Engineer: The target is a Pseudomonas helix-turn-helix transcriptional regulator: MKNNQCKAARALLGWSQTDLARESKASQRTIKNFEAGRVEPRQLTLLALIGAFERQGVVMLASGGVDFAAGRVEEGGEL

The starting nanobody, numbered sequentially along its chain, is: QVQLVESGGGLVQPGGSLRLSCAASGFALRNHIVSWVRQAPGEGFEWVSSIFRGGYVLDGDSAKGRFTTSRDDAKNTLYLQMSNLQPEDTGVYYCATDLPGYDLLSASSWGQGTQVTVSS

Folding the sequences together gives this model.
């Protein structure tokens, strides 16, 4: 996960850095420094951050973006 | 009943390859974060890799450059393709769901494990 993906995922959910810290159990200082591009977090921290987003239905894209997960309840409508 | 069953372990020589499988029943893997975790003899658990709901894969240090994690949603099965295996890769390999990151023991479900032994 890139630092800009983290910012974008928070924005999709309307989360502050404090909200993400609470949901991921990562420190707010680590989140702040990661999003500023000052530090690369450890892989277990990335697991925790991405996990917090995915529990709310937000996924990291291989292209470098973020989106709501495919596989939400499929609509049974036509067209 | 939620169930995870690992398979594909065995004895290999250093430099060898194995493909581990984790078949899930009672739930769909694609709706969970699914992870490989291993335990070497006499040691604690080590996180190997995770695949996220969107298919994003995050590798631990032991997996980088050597292991590939994938998921087949149609077969409801997680895979770990291991290459260039070394004696330090010896251990029991588990699949687990919904690892919370920092506390590996808090996963929602665990398989029974499959033994991997790398020895000349």
């Amino acid at each position: 996960m890139k630092n800009n993906q983290c910012k974008a995922a928070r924005a999709l959910l309307g989360w502050s850095q404090t909200d993400l810290a609470r949901e991921s159990k990562a420190s707010q200082r680590t989140i702040k420094n990661f999003e500023a591009g000052r530090v690369e977090p450890r892989q277990l921290t990335l697991l925790a951050l991405i996990g917090a987003f995915e529990r709310q239905g937000v996924v990291m894209l291989a292209s470098g973006g973020v989106d709501f997960a495919a596989g939400r309840v499929e609509e049974g409508g036509e067209l | 009943q939620v169930q995870l069953v690992e398979s594909g372990g065995g004895l290999v020589q250093p430099g060898g390859s194995l493909r581990l499988s984790c078949a899930a029943s009672g739930f769909a893997l694609r709706n969970h974060i699914v992870s490989w975790v291993r335990q070497a003899p006499g040691e604690g658990f080590e996180w190997v890799s995770s695949i996220f709901r969107g298919g994003y894969v995050l590798d631990g240090d032991s997996a980088k450059g050597r292991f590939t994690t994938s998921r087949d949603d149609a077969k409801n099965t997680l895979y770990l393709q291991m290459s260039n295996l070394q004696p330090e890769d010896t251990g029991v390999y588990y699949c687990a769901t919904d690892l919370p990151g920092y506390d590996l023991l808090s996963a929602s479900s665990w398989g029974q494990g499959t033994q991997v032994t790398v020895s000349s």

Analyst: None of these binders has been made or tested, so all structures and binding effects are predictions.

Engineer: Trial 1 is p.Gly54Ala + p.Pro100Ile. The binder's CDR2 Gly54 grazes target Glu54 and Val59, and its CDR3 Pro100 grazes target Ala48. Are the swaps tolerated without losing predicted affinity?

Analyst: Yes, and predicted affinity even improves, making this the current lead. Ala54 rests against target Val59, Ile100 brushes target Arg55, and binder Arg53 gains a salt bridge to target Glu54. The added methyl may fill a small hydrophobic gap, though either swap could be responsible.

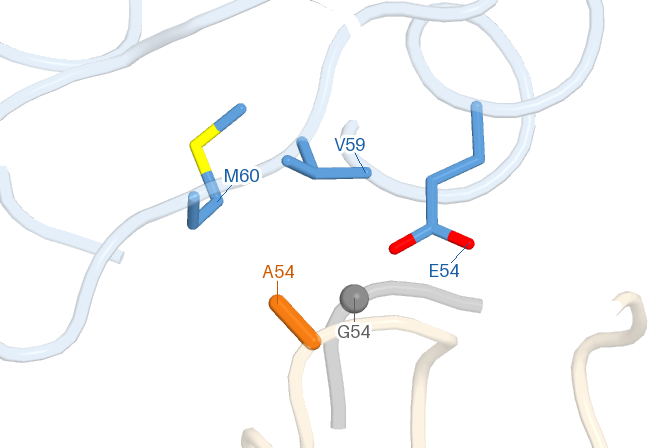
The p.Gly54Ala swap, old side chain gray and new orange, with target Glu54, Val59 and Met60 in blue. These views use one predicted model apiece and draw its polar contacts as dashes; a bond that most other predictions lack is treated as absent in the text.

Engineer: Trial 2 is p.Ser50Gln + p.Phe52Trp + p.Arg53Glu, all in CDR2. Ser50 grazes target Leu47, Phe52 covers target Leu47, Ile50 and Glu54, and Arg53 hydrogen-bonds and pairs with that glutamate. Would this improve on the current lead?

Analyst: No, it is a large predicted setback. No reliable binding pose emerges. Glu53 probably repels target Glu54, and the larger neighbours may crowd the helix.

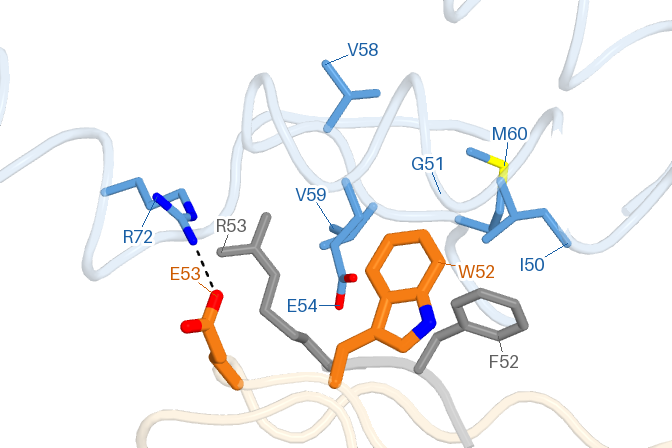
The swaps p.Phe52Trp + p.Arg53Glu near target Ile50, Glu54 and Val59.

Engineer: Trial 3 is p.Phe52Ile + p.Arg53Asn + p.Leu58Ile. Phe52 and Arg53 meet at target Glu54, while CDR2 Leu58 lies against target Leu46, Leu47 and Ile50. Would the binder hold more firmly?

Analyst: No, far less firmly in the prediction, with no trustworthy placement. Asparagine cannot keep the salt bridge, and beta-branched isoleucines may fit the helix poorly.

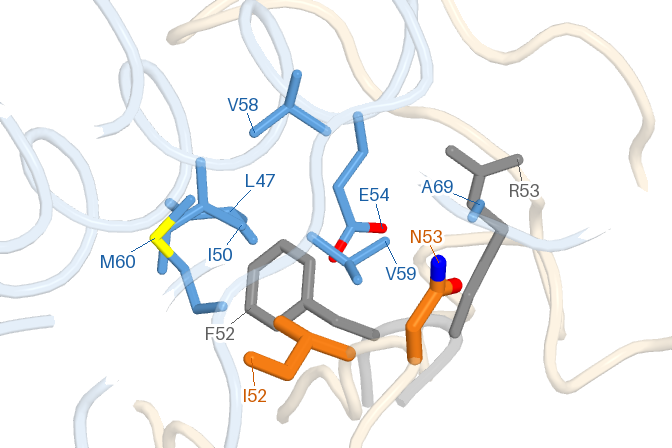
The swaps p.Phe52Ile + p.Arg53Asn beside target Leu47, Ile50 and Glu54.

Engineer: Trial 4, p.Phe52Leu + p.Arg53Thr + p.Leu58Phe, replaces the same residues along that target helix. Does it mature affinity?

Analyst: No, predicted affinity erodes sharply, and the pose is uncertain. Keeping binder positions 52 and 58 hydrophobic is apparently insufficient when their shapes change and the arginine goes.

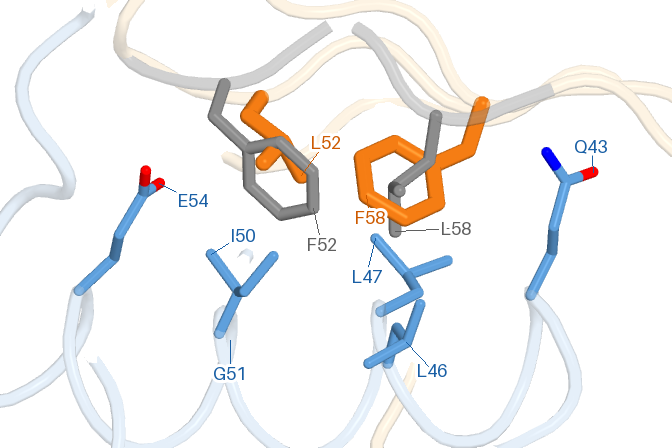
The swaps p.Phe52Leu + p.Leu58Phe with target Leu46, Leu47 and Ile50.

Engineer: Trial 5 is p.Tyr56Leu + p.Tyr102Pro. CDR2 Tyr56 contacts target Ile50 and hydrogen-bonds to the target's Met1 backbone. CDR3 Tyr102 covers target Lys25, Ala26, Leu44, Thr45 and Ala48, hydrogen-bonding to Thr45. Where does this land against the current lead?

Analyst: On par in predicted binding, so neither swap is kept. Leu56 only skims target Met1 and Ile50, and Pro102 skims target Leu44. Binder Ile100 settles against target Arg55, which may compensate, or the tyrosines may contribute less than their contacts suggest.

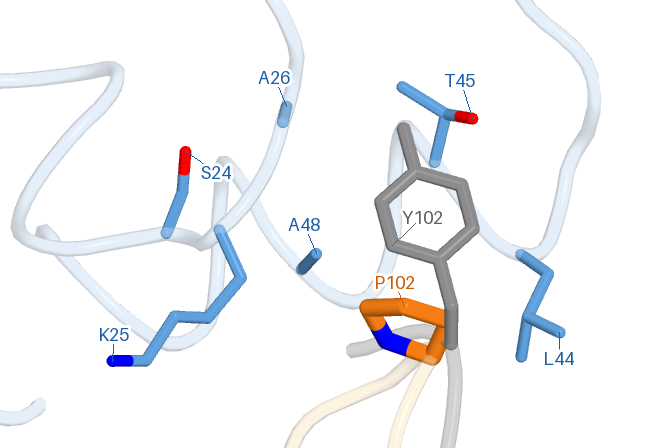
The p.Tyr102Pro swap near target Lys25, Leu44 and Thr45.

Engineer: Trial 6 is p.His32Lys + p.Tyr56Leu + p.Asp98Asn. Tyr56 touches target Met1 and Ile50, while CDR1 His32 and CDR3 Asp98 make no lasting contact. Gain, loss or neutral?

Analyst: A predicted gain, and all three join the current lead. Leu56 now sits against target Met60, Asn98 meets target Leu79, and Lys32 brushes that leucine. Leucine suits methionine's nonpolar side chain, and removing aspartate's charge may ease the approach to the target's tail, but the contributions cannot be separated.

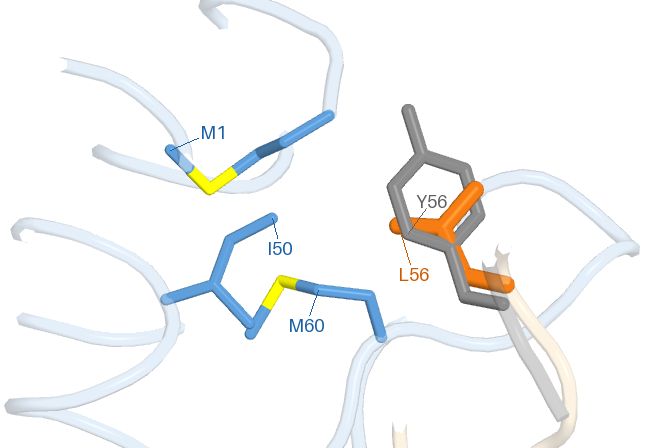
The p.Tyr56Leu swap with target Met1, Ile50 and Met60.

Engineer: Trial 7 is p.Asn31Ser + p.Ile100Met + p.Tyr102Ser. CDR1 Asn31 grazes target Leu79, Ile100 grazes target Arg55, and Tyr102 covers the patch around target Thr45. Is this tolerated?

Analyst: Yes, with predicted affinity about unchanged, so the current lead stays. The pose shifts: Met100 lies against target Gly51, Arg55 and Val73, Ser31 skims target Val73 and Gly77, and Ser102 has no stable partner. Methionine's reach may offset the missing ring.

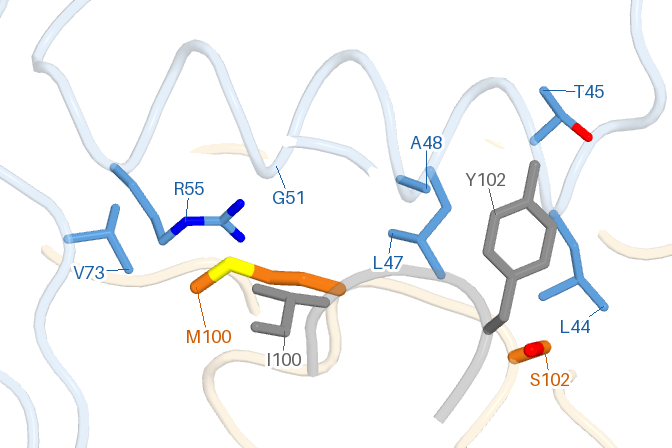
The swaps p.Ile100Met + p.Tyr102Ser with target Thr45, Gly51, Arg55 and Val73.

Engineer: Trial 8 is p.Arg53Val + p.Ala54Val + p.Tyr102Gln. Arg53 engages target Glu54 and Leu79, Ala54 meets target Val59, and Tyr102 bonds to target Thr45. Would adopting this be an improvement?

Analyst: No, a severe setback is predicted, without a dependable pose. Since Tyr102 has been replaced without net cost, the lost salt bridge or crowding at binder position 54 seems likelier to blame.

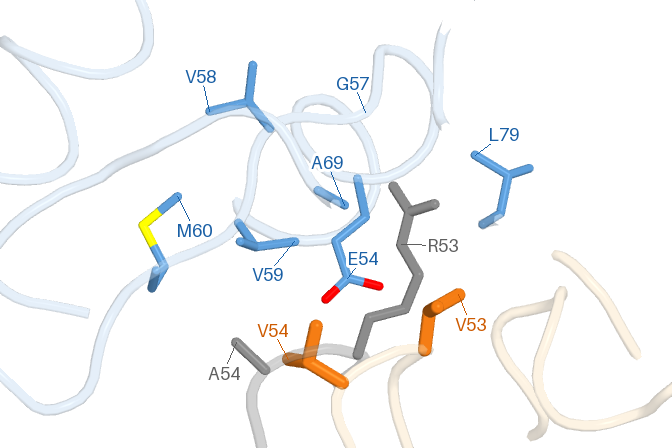
The swaps p.Arg53Val + p.Ala54Val near target Glu54, Val59 and Leu79.

Engineer: Trial 9 is p.Ile33Trp + p.Leu56Asp + p.Ile100Gln. CDR1 Ile33 contacts target Glu54 and Leu79, Leu56 contacts target Met60, and Ile100 brushes target Arg55. Would the grip be firmer?

Analyst: No, the predicted grip is much weaker, and no convincing complex forms. Tryptophan may be too bulky, and aspartate would put a charge against nonpolar methionine.

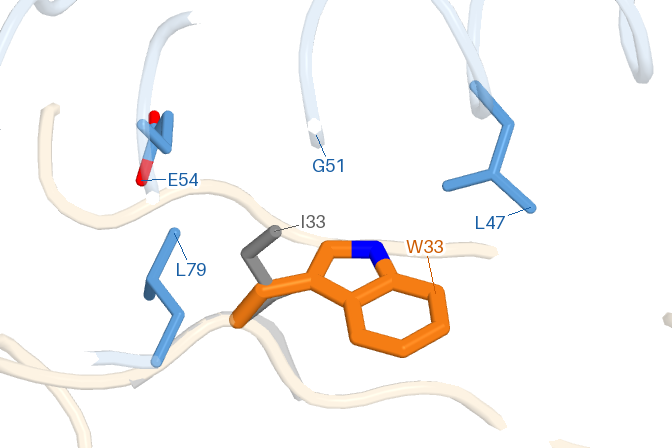
The p.Ile33Trp swap, overlaid on the earlier pose, with target Gly51, Glu54 and Leu79.

Engineer: Trial 10 is p.Phe52Arg + p.Ile100Tyr + p.Tyr102Phe. Phe52 covers target Leu47, Ile50 and Glu54, Ile100 skims target Arg55, and Tyr102 bonds to target Thr45. Is this affinity-maturing?

Analyst: No, computed affinity erodes badly, leaving the pose unresolved even with binder Arg53 intact. Burying a charge on the hydrophobic helix face is a plausible cause.

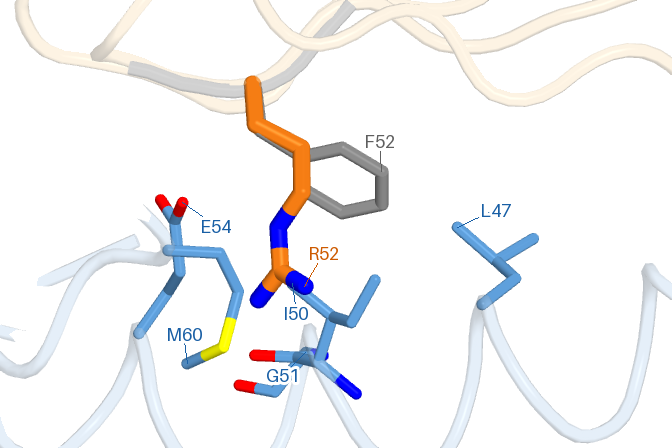
The p.Phe52Arg swap, overlaid on the earlier pose, with target Leu47, Ile50 and Glu54.

Engineer: Trial 11 is p.Tyr102Pro + p.Ser106Asp. Tyr102 spans the patch around target Lys25 and Thr45, while CDR3 Ser106 has no regular partner. Where does this land?

Analyst: Level with the current lead in predicted binding, and it is not kept. Neither new residue holds a contact, though binder Ile100 gains one with target Gly51. The tyrosine again looks dispensable.

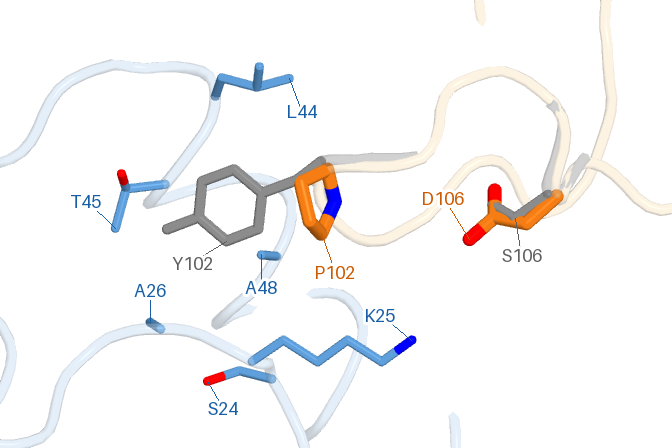
The swaps p.Tyr102Pro + p.Ser106Asp, with target Lys25, Leu44 and Thr45 drawn.

Engineer: Trial 12 is p.Leu56Tyr + p.Asn98Phe + p.Leu99Val. Leu56 meets target Met60, Asn98 meets target Leu79, and CDR3 Leu99 grazes target Leu47. Gain, loss or neutral?

Analyst: A predicted loss. Tyr56 bonds to the target's Met1 backbone and contacts its Ile50 and Met60, but Phe98 and Val99 hold nothing. The pose shifts, costing Arg53 a backbone hydrogen bond to target Glu54, Leu58 its contact with target Ile50, and Tyr102 its contact with target Ala26. That disturbance probably outweighs the local gain.

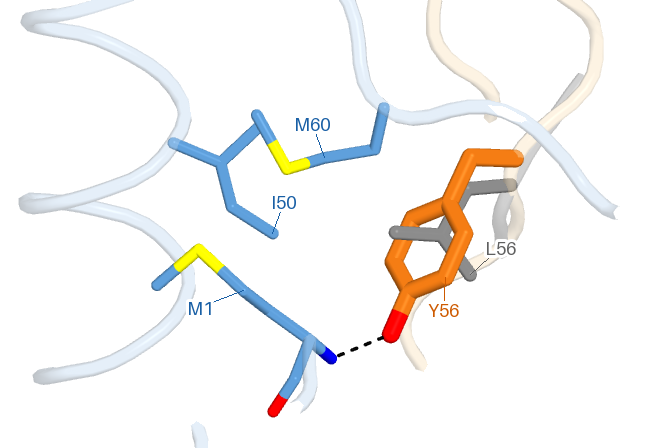
The p.Leu56Tyr swap beside target Met1, Ile50 and Met60.

Engineer: Trial 13 is p.Ser50Met + p.Gly101Ser. Ser50 skims target Leu47, and CDR3 Gly101 skims target Leu44, Leu47 and Ala48. Is the pair tolerated?

Analyst: No, much of the predicted affinity is lost, along with any reliable pose. Such light contacts do not explain it, though methionine may not fit where serine does.

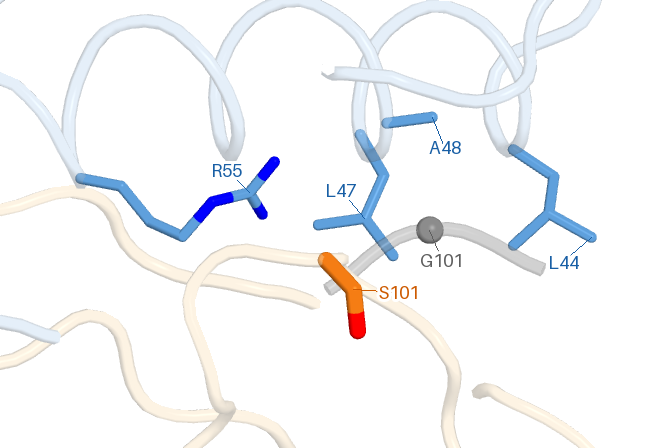
The p.Gly101Ser swap, overlaid on the earlier pose, with target Leu44, Leu47 and Ala48.

Engineer: Trial 14 is p.Phe52Tyr + p.Arg53Asn + p.Tyr102Pro. Phe52 and Arg53 hold the target helix around Glu54, and Tyr102 bonds to target Thr45. Would this improve on the current lead?

Analyst: No, it is a major predicted setback with no settled placement. Pro102 is tolerated elsewhere, so suspicion falls on the missing salt bridge and the added hydroxyl near nonpolar residues.

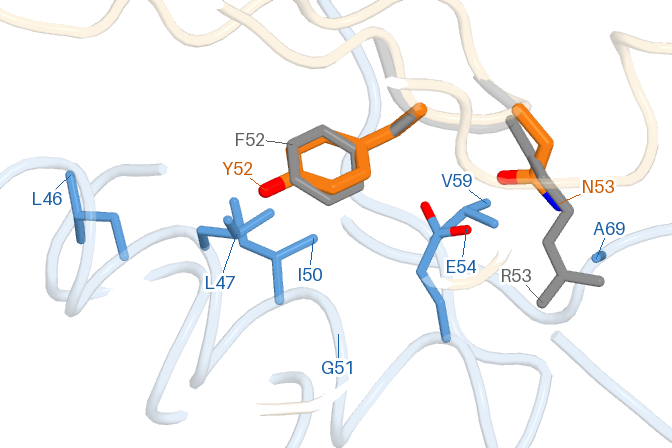
The swaps p.Phe52Tyr + p.Arg53Asn, overlaid on the earlier pose, with target Leu47, Ile50 and Glu54.

Engineer: Trial 15 is p.Ile33Leu + p.Asn98Tyr + p.Ile100Gln. Ile33 touches target Glu54 and shares target Leu79 with Asn98, while Ile100 brushes target Arg55. Would this hold more firmly?

Analyst: No, it is expected to hold far less firmly, and its position is unclear. This echoes trial 12's aromatic at binder position 98 and trial 9's changes at 33 and 100, so any of the three could matter.

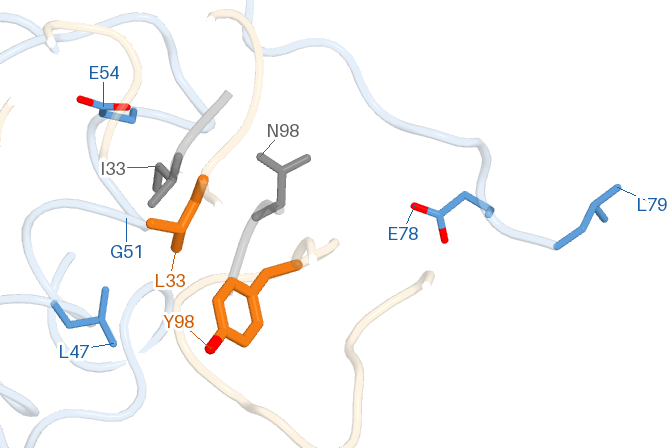
The swaps p.Ile33Leu + p.Asn98Tyr near target Glu54 and Leu79.

Engineer: Trial 16 is p.Arg53Gln + p.Leu99Arg. Arg53 pairs with target Glu54, and Leu99 grazes target Leu47. Does affinity mature?

Analyst: No, modelled affinity falls steeply, with no credible pose. Glutamine can hydrogen-bond but lacks the charge, and Arg99 may be unwelcome beside a leucine.

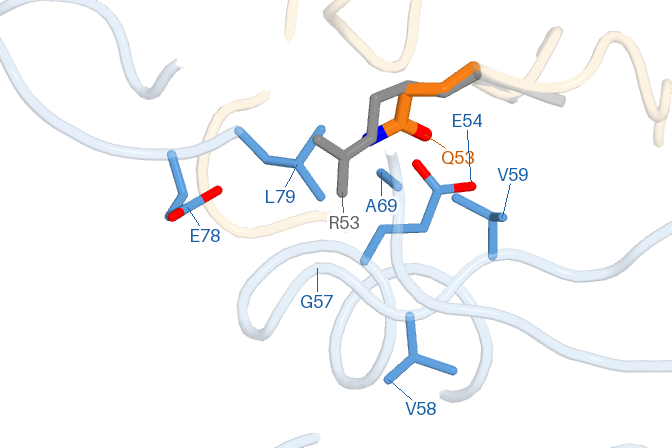
The p.Arg53Gln swap, overlaid on the earlier pose, with target Glu54, Val59 and Leu79.

Engineer: Trial 17 is p.Gly101Arg + p.Tyr102Pro + p.Ser106Asp. Gly101 skims target Leu44, Leu47 and Ala48, Tyr102 covers the patch around target Thr45, and Ser106 has no lasting contact. Where does this land?

Analyst: Above the current lead in predicted binding, so it takes over. Arg101 lies against target Lys25, Pro102 against target Leu44 and Leu47, and Asp106 stays unengaged. Binder Ile100 gains target Gly51, while binder Lys64 leaves target Gln43. The other two swaps are neutral in trial 11, so Arg101 makes the difference in this combination. Arginine and lysine are both positive, so the benefit probably comes from chain packing or a reseated loop.

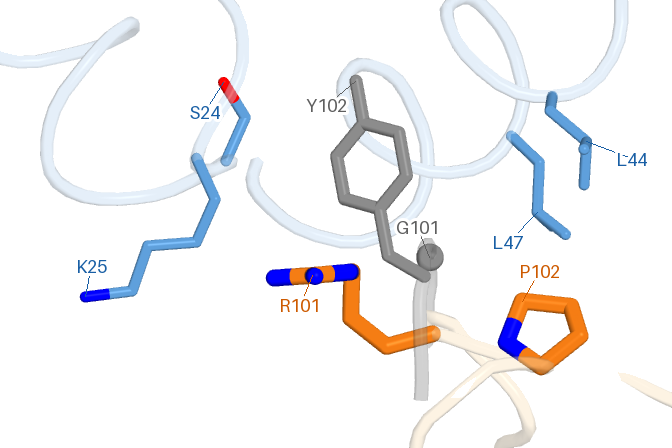
The swaps p.Gly101Arg + p.Tyr102Pro, with the old binder overlaid on the new pose, near target Lys25, Leu44 and Leu47.

Engineer: Trial 18 is p.Ala54Gly + p.Leu56Phe + p.Arg101Gly. The old residues contact target Val59, Met60 and Lys25, respectively. Gain, loss or neutral?

Analyst: A large predicted loss, with no dependable pose. The glycines remove side-chain contacts and may loosen both loops, while phenylalanine's part is unclear.

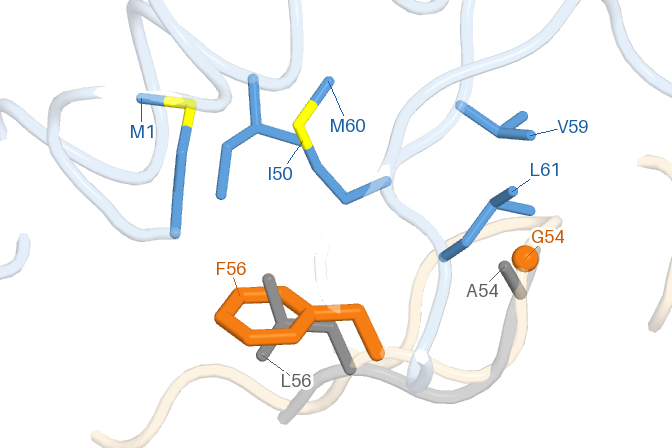
The swaps p.Ala54Gly + p.Leu56Phe beside target Ile50, Val59 and Met60.

Engineer: Trial 19 is p.Phe27Ile + p.Phe52Ser + p.Leu99Met. CDR1 Phe27 has no stable contact, Phe52 covers target Leu47, Ile50 and Glu54, and Leu99 grazes target Leu47. Is this tolerated?

Analyst: No, predicted affinity drops. Ser52 only skims target Ile50 and Glu54, and binder Arg53 loses its salt bridge, while Ile27 and Met99 behave like their predecessors. Binder Ser50 and Ile100 gain contacts with target Leu47 and Ala48, respectively, and Arg101 bonds to the target's Lys25 backbone. These apparently cannot replace the ring, which may also steady Arg53.

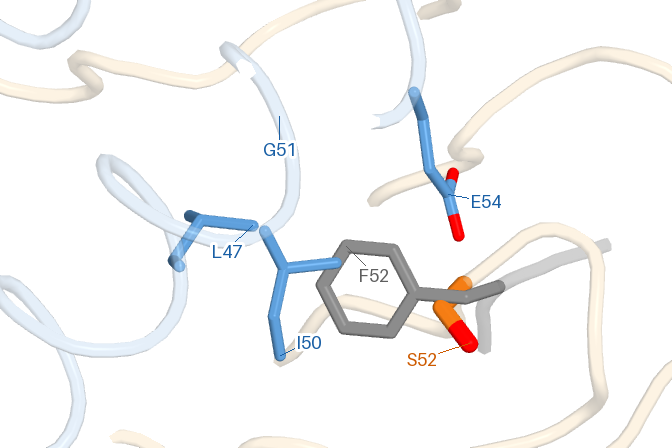
The p.Phe52Ser swap with target Leu47, Ile50 and Glu54.

Engineer: Which design is best overall?

Analyst: The trial 17 design, carrying p.His32Lys + p.Gly54Ala + p.Tyr56Leu + p.Asp98Asn + p.Pro100Ile + p.Gly101Arg + p.Tyr102Pro + p.Ser106Asp. It is predicted to bind far better than the start, with a confidently modelled interface.

Its sequence is: QVQLVESGGGLVQPGGSLRLSCAASGFALRNKIVSWVRQAPGEGFEWVSSIFRAGLVLDGDSAKGRFTTSRDDAKNTLYLQMSNLQPEDTGVYYCATNLIRPDLLDASSWGQGTQVTVSS

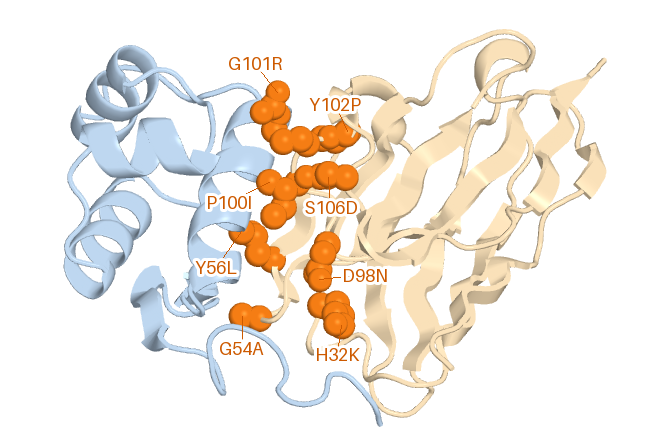
The final complex, target pale blue and binder pale orange, with side chains that differ from the start as orange spheres.

Engineer: What does this target want from a binder?

Analyst: The predictions favor hydrophobic cover for the target helix around Leu47 and Ile50, supplied by the binder's framework Trp47 and CDR2 Phe52 and Leu58. They also favor binder Arg53 paired with target Glu54, with binder Ile33 alongside. Every variant replacing Phe52 or Arg53 fares worse, although other swaps always accompany them.

Around that core, they favor modest nonpolar side chains: Ala54 on target Val59, Leu56 on target Met60, and Ile100 on target Gly51 and Arg55. Binder position 102 is permissive, but proline does best when paired with Arg101 reaching target Lys25.

They argue against losing the positive charge at binder position 53 or putting polar residues at 52. More tentatively, they disfavor extra bulk at 33 or 50, aromatics at 98 and glutamine at 100.